# Side-chain substitutions in a minibinder against a Clan AA aspartic protease

The target is a Clan AA aspartic protease from Nostocales.

Target sequence: MIHGTVIGLQARMSLIILPPERSGVEIECVIDTGFEGFLTLPSSVIAALGLPYLININANLANNSSVETDVYLATVVWNGVERNIAALAMGRRPLIGTALLEDYHLSIDFCEGGTVLVDEIL

Starting binder sequence: QRYLPSRSVEMEVRRSGDQVLVRLRFTFRTSSGREYVLDLELRMDLENYERNRARIEPLVRAQ

Structure prediction before any mutation:
Amino acid sequence: MIHGTVIGLQARMSLIILPPERSGVEIECVIDTGFEGFLTLPSSVIAALGLPYLININANLANNSSVETDVYLATVVWNGVERNIAALAMGRRPLIGTALLEDYHLSIDFCEGGTVLVDEIL
Amino acid sequence: QRYLPSRSVEMEVRRSGDQVLVRLRFTFRTSSGREYVLDLELRMDLENYERNRARIEPLVRAQ
Repeated sequence: MIHGTVIGLQARMSLIILPPERSGVEIECVIDTGFEGFLTLPSSVIAALGLPYLININANLANNSSVETDVYLATVVWNGVERNIAALAMGRRPLIGTALLEDYHLSIDFCEGGTVLVDEIL
Repeated sequence: QRYLPSRSVEMEVRRSGDQVLVRLRFTFRTSSGREYVLDLELRMDLENYERNRARIEPLVRAQ
């Protein structure tokens, strides 16, 4: 079971990242059920942790423009288990998406200091 | 550090309706010999796939 807290109507939880050949760090993330990937990280965090680069991709936007997105390897501790996931270099705040929440029950009490629970669907 | 020194990439491409599914398996080792495997799944339309081919195809050949 993973615990977090609602702050400013955002469901927040800590995520441990294990960079290759470096000490692990704990980073506060916001759970975003509208994000279909695993994880986003600010580019500054990726650089500071020395996360390995995987690929650059272009994604189409609804207005027919495109955006380049860099993808990195993040090894994270998810519910006590190490997982290798894709992290996108974007945004100012780390986001946890639905790809990481697959097969988990998410419960959020949307009040200040409210409980966030992430638990396996058995 | 932007990438690990030693890697291989396997790619599978399938079309499903108006979408292209690209699956990439990255396998690589750190300098200390620790091995990492990551399966990455990308869903894109045909136009976006063509834009990404130049980025994806060289990865499959990199060792």

All structures and outcomes described here come from computation, not from experiment.

## Step 1. Tyr36Trp

The first entry, Tyr36Trp, is a predicted regression from the starting binder. Tyr36, on the binder's third strand, rests against target Pro20 and Leu73. With tryptophan the complex cannot be modelled confidently, so excess bulk is only a possible explanation. Tyrosine stays.

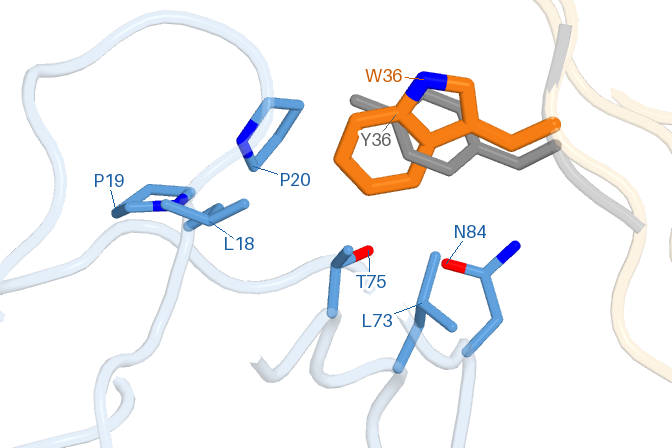
Tyr36Trp, with the old side chain in gray, the new one in orange, and target residues including Pro20, Leu73 and Asn84 in blue. The close-ups each come from a single predicted structure, whose polar contacts are dashed; the description keeps to bonds found in a majority of the models.

## Step 2. Gln1Arg

Benchmarked against the parent sequence, meaning the best design so far, the Gln1Arg variant ranks higher for predicted binding. Glutamine, at the start of the binder's N-terminal loop, has no consistent partner. Arginine lies against target Tyr53, hydrogen-bonds to it, and forms a salt bridge with target Asp70. Its length and positive charge appear well matched to this pairing of an aromatic ring and a carboxylate. The substitution is carried forward.

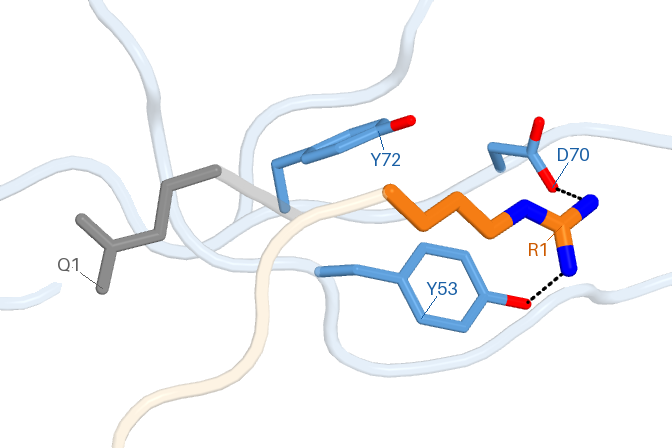
Gln1Arg with target Tyr53, Asp70 and Tyr72, the old binder superimposed on the new pose.

## Step 3. Leu38Tyr

Placed in the parent sequence, Leu38Tyr is unfavorable to predicted binding. Leucine reaches from the third strand to target Leu54, Leu73, Asn84 and Ile85, a largely aliphatic patch. Tyrosine retains only Leu73 and Asn84. Binder Arg7 also loses its hydrogen bond to the target Leu54 backbone, and binder Tyr36 parts from target Leu73. A long, flat ring probably fits here less well than leucine, which is retained.

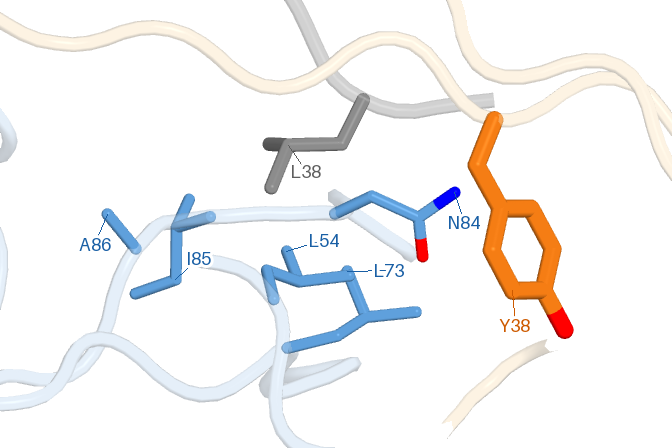
Leu38Tyr with target Leu54, Leu73, Asn84 and Ile85.

## Step 4. Leu40Ile

With Leu40Ile, predicted binding suffers. Either side chain at this third-strand position only grazes target Ala86, so the contacts do not explain the difference. The substitution is discarded.

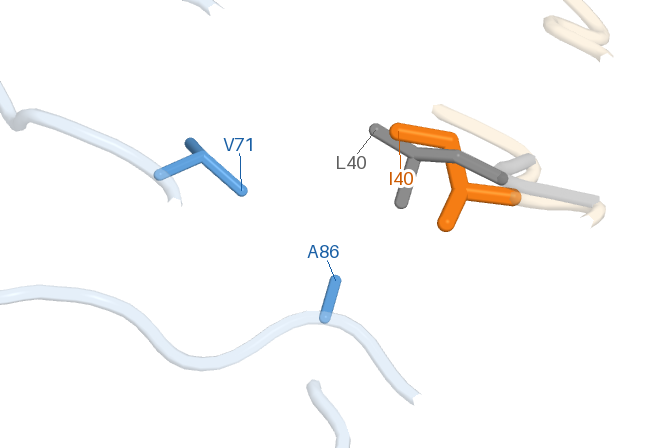
Leu40Ile with target Val71 and Ala86.

## Step 5. Leu38Phe

The next entry, Leu38Phe, is a computed regression from the parent sequence. Leucine's contacts with the target patch around Leu54 and Ile85 give way to an uncertain binding arrangement. Since phenylalanine and tyrosine both fall short, the ring is a likelier cause than tyrosine's hydroxyl. Leucine remains.

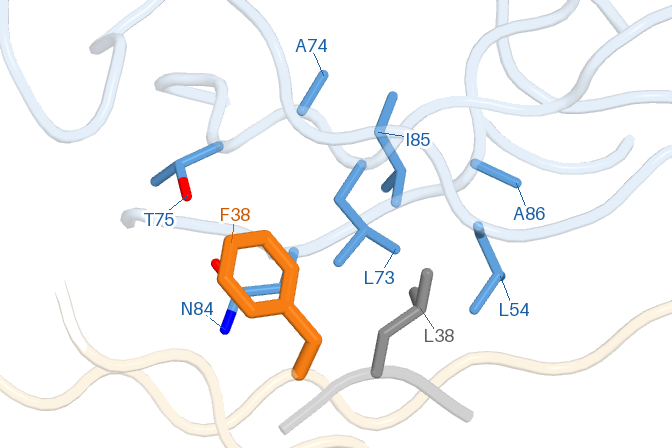
Leu38Phe with target residues including Leu54, Leu73, Asn84 and Ile85.

## Step 6. Arg2His

Compared with the parent sequence, the Arg2His variant ranks about equally for predicted binding. In the binder's loop, arginine forms a salt bridge with target Glu21 and a hydrogen bond to the target Gly50 backbone, but sits near the like charge of target Arg22. Histidine instead nestles against target Gly50, Leu51 and Pro52. Both keep a main-chain hydrogen bond with the backbone of target Tyr53, and the side-chain gains and losses may cancel. Arginine stays.

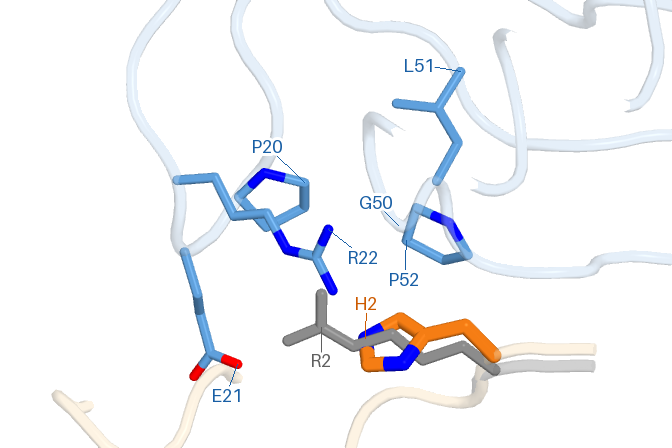
Arg2His with target residues including Glu21, Arg22, Gly50 and Pro52.

## Step 7. Tyr36Gln

It seems that Tyr36Gln is inconsequential for predicted binding. The ring's contacts with target Pro20 and Leu73 are exchanged for a hydrogen bond to target Asn84. Binder Arg2 gains contact with target Pro20 and Pro52, and binder Leu4 with target Leu54. However, binder Phe28 leaves Leu54, and the backbone of binder Val37 loses its hydrogen bond to Asn84. The ring appears dispensable, but the parent sequence stands.

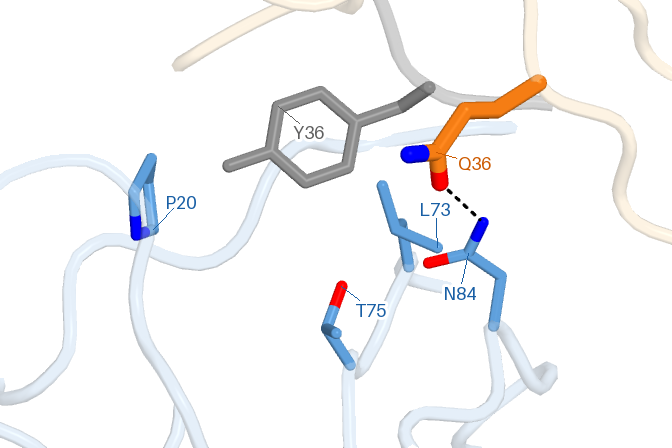
Tyr36Gln with target Pro20, Leu73, Thr75 and Asn84.

## Step 8. Leu42His

In the case of Leu42His, predicted binding suffers severely. Leucine, on the third strand, meets target Ile57, whereas the histidine variant yields no reliable model of the complex. A polar imidazole is plausibly a poor partner for this hydrocarbon side chain. The substitution is dropped.

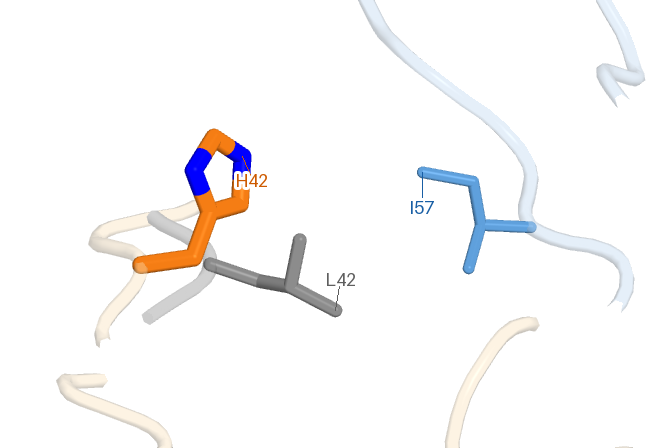
Leu42His with target Ile57.

## Step 9. Arg55Lys

Arg55Lys enters as a predicted improvement on the parent sequence. From the binder's helix, arginine leans on target Asn56 and Glu68, hydrogen-bonding to the former and forming a salt bridge with the latter. Lysine gives up the packing, preserves both polar interactions and adds a hydrogen bond to target Asn58. Elsewhere, binder Arg2 gains contact with target Gly50. The compact ammonium group may fit this polar cluster better than a broad guanidinium. Lysine is carried forward.

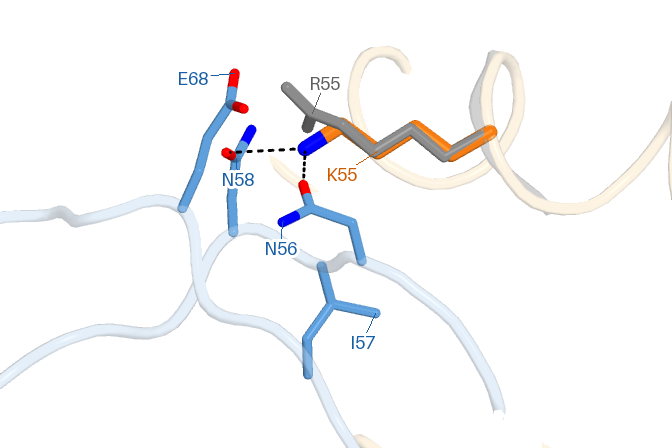
Arg55Lys with target Asn56, Ile57, Asn58 and Glu68.

## Step 10. Phe26Met

Set against the parent sequence, the Phe26Met variant ranks far lower for predicted binding. Phenylalanine projects from the second strand onto target Leu54 and Ile55; with methionine, the binder cannot be placed with confidence. Both residues are nonpolar, which suggests that the ring's breadth and rigidity matter, either to the interface or to the binder's own fold. Phenylalanine stays.

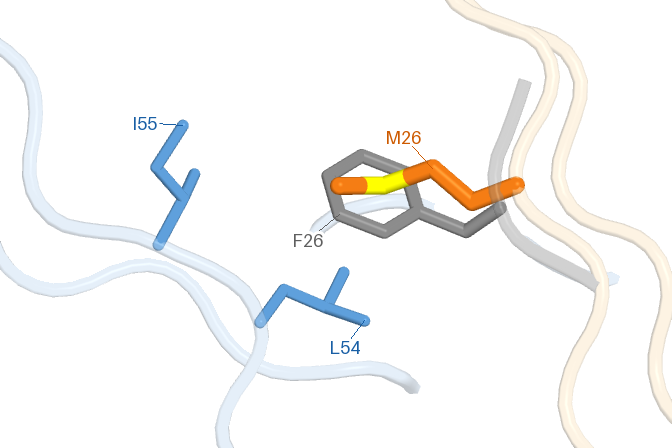
Phe26Met with target Leu54 and Ile55.

## Step 11. Arg1Gln

Introduced into the parent sequence, Arg1Gln is unfavorable to modelled binding. The interactions with target Tyr53 and Asp70 disappear, and binder Leu4 loses contact with target Pro20. This reversal of step 2 indicates that arginine still contributes with binder Lys55 present, and it is retained.

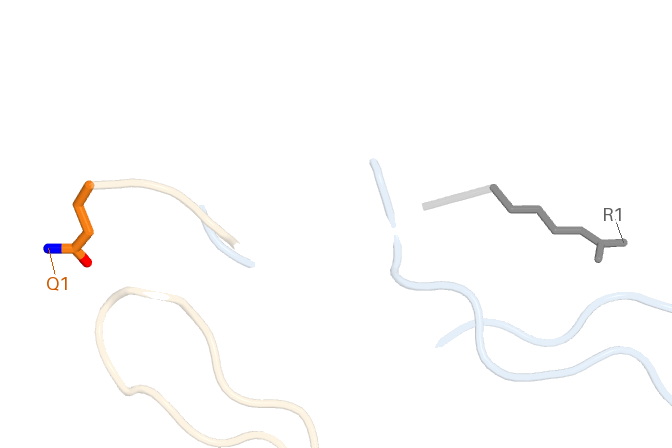
Arg1Gln, the old binder superimposed on the new pose, with no target residue near enough to be drawn.

## Step 12. Arg2Val

As for Arg2Val, predicted binding is essentially unaffected. Valine removes the positive charge near target Arg22 while keeping the contact with target Gly50 and the backbone pairing with target Tyr53. Arginine, histidine and valine all support that pairing, so this position probably acts mainly through its main chain. The parent sequence is unchanged.

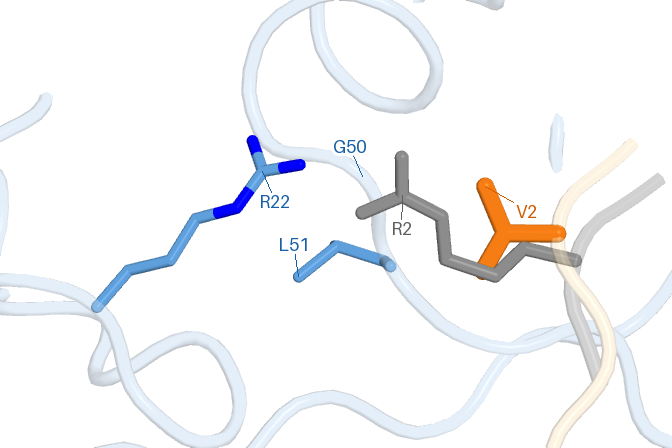
Arg2Val with target Arg22, Gly50 and Leu51.

## Step 13. Thr30Asp

The entry Thr30Asp is a computed improvement on the parent sequence. Threonine, on the second strand, makes no lasting contact, whereas aspartate touches target Glu21, a meeting of like charges that would ordinarily be unfavorable. However, Glu21 gains a salt bridge with binder Arg2 and a hydrogen bond with the binder Ser31 backbone, and Arg2 also bonds to the target Pro20 backbone. These indirect gains may outweigh the repulsion. Aspartate is carried forward.

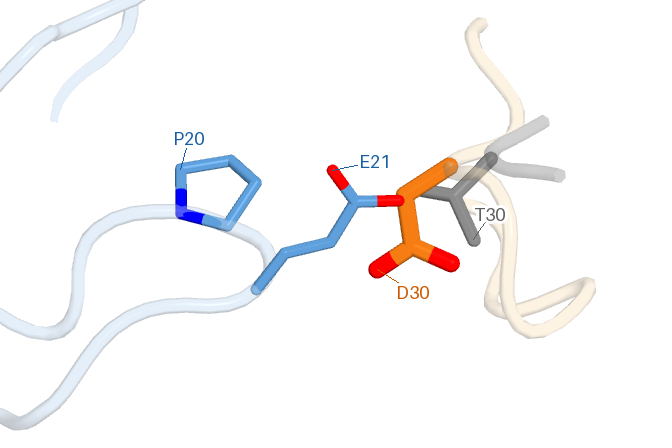
Thr30Asp with target Pro20 and Glu21.

## Step 14. Arg34Gly

Benchmarked against the parent sequence, the Arg34Gly variant ranks far lower for predicted binding. Arginine links the third strand to target Glu82 through a salt bridge, which glycine cannot replace. Binder Arg2 also loses its interactions with target Pro20 and Gly50, though it moves clear of target Arg22. The missing ion pair is a likely cause, perhaps compounded by glycine loosening the strand. Arginine stays.

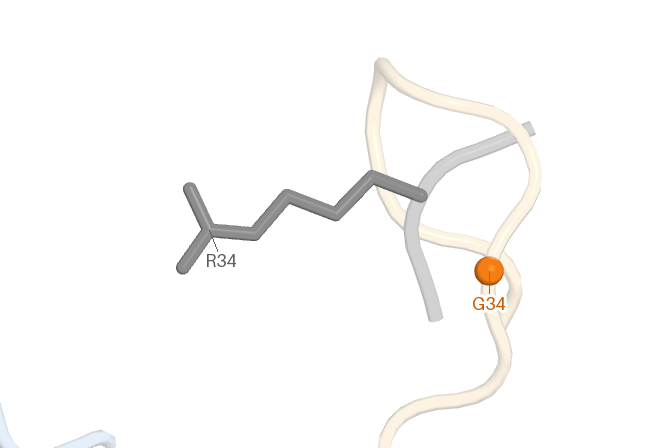
Arg34Gly, the old binder superimposed on the new pose, with no target residue within drawing range.

## Step 15. Leu42Trp

It appears that Leu42Trp matters little to predicted binding. Tryptophan meets target Ile57 as leucine does, while contact with target Ala86 passes from binder Leu38 to Leu40. Taken with the histidine result, this suggests that nonpolar character counts for more here than size. Leucine remains.

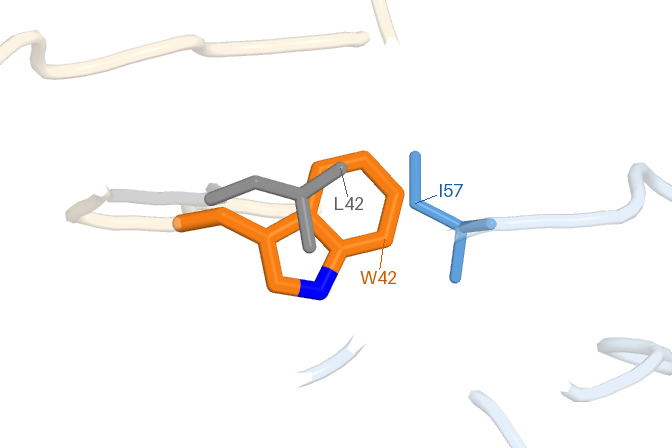
Leu42Trp with target Ile57.

## Step 16. Tyr36Val

With Tyr36Val, predicted binding improves. Tyrosine lies against target Pro20 and Leu73, whereas valine sits against target Asn84. Binder Arg2, Leu4 and Leu40 gain contacts with target Pro52, Leu73 and Ala86, respectively. Arg2 no longer lies near target Arg22 but loses its hydrogen bond to Pro20, as binder Arg1 does to target Tyr53. A small, strand-favoring residue may let the surfaces settle together, consistent with tryptophan ranking lower and glutamine about level. Valine is adopted.

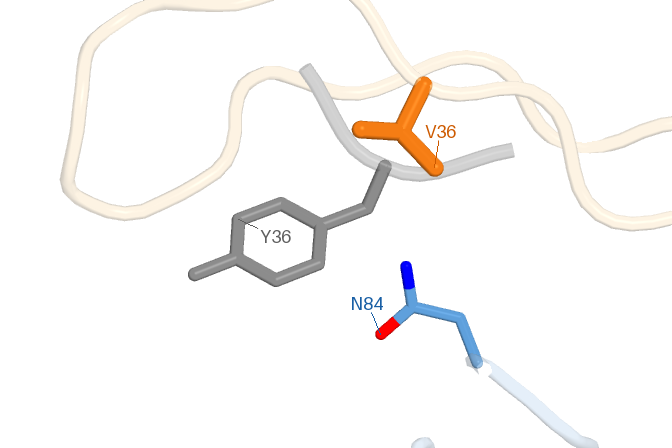
Tyr36Val with target Asn84, the old binder superimposed on the new pose.

## The resulting design

The best design combines Gln1Arg, Thr30Asp, Tyr36Val and Arg55Lys. It ranks far above the starting binder for predicted binding, and its interface is modelled with confidence.

Final binder sequence: RRYLPSRSVEMEVRRSGDQVLVRLRFTFRDSSGREVVLDLELRMDLENYERNRAKIEPLVRAQ

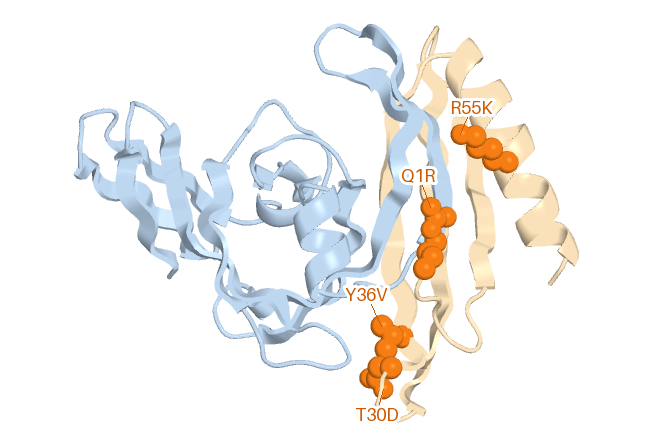
The final complex, with the target in pale blue, the binder in pale orange, and side chains that differ from the start as orange spheres.

## What the target asks of a binder

The predictions favor a nonpolar center laid across the target's strands. This means binder Phe26 against target Leu54 and Ile55, leucine at binder position 38 beside target Ile85, and leucine or tryptophan at position 42 against target Ile57. Compact valine is preferred at position 36, and leucine over isoleucine at 40.

Around this center they favor positive side chains facing target carboxylates: binder Arg1 with Asp70, Lys55 with Glu68 and nearby asparagines, and Arg34, although its bridge to Glu82 is not among the final modelled contacts. Binder position 2 tolerates varied side chains while its backbone pairs with target Tyr53, and binder Asp30 seems to help through its neighbors.

The predictions disfavor aromatic rings at binder position 38, tryptophan at 36 and glutamine at 1. The largest computed penalties come from methionine at 26, glycine at 34 and histidine at 42.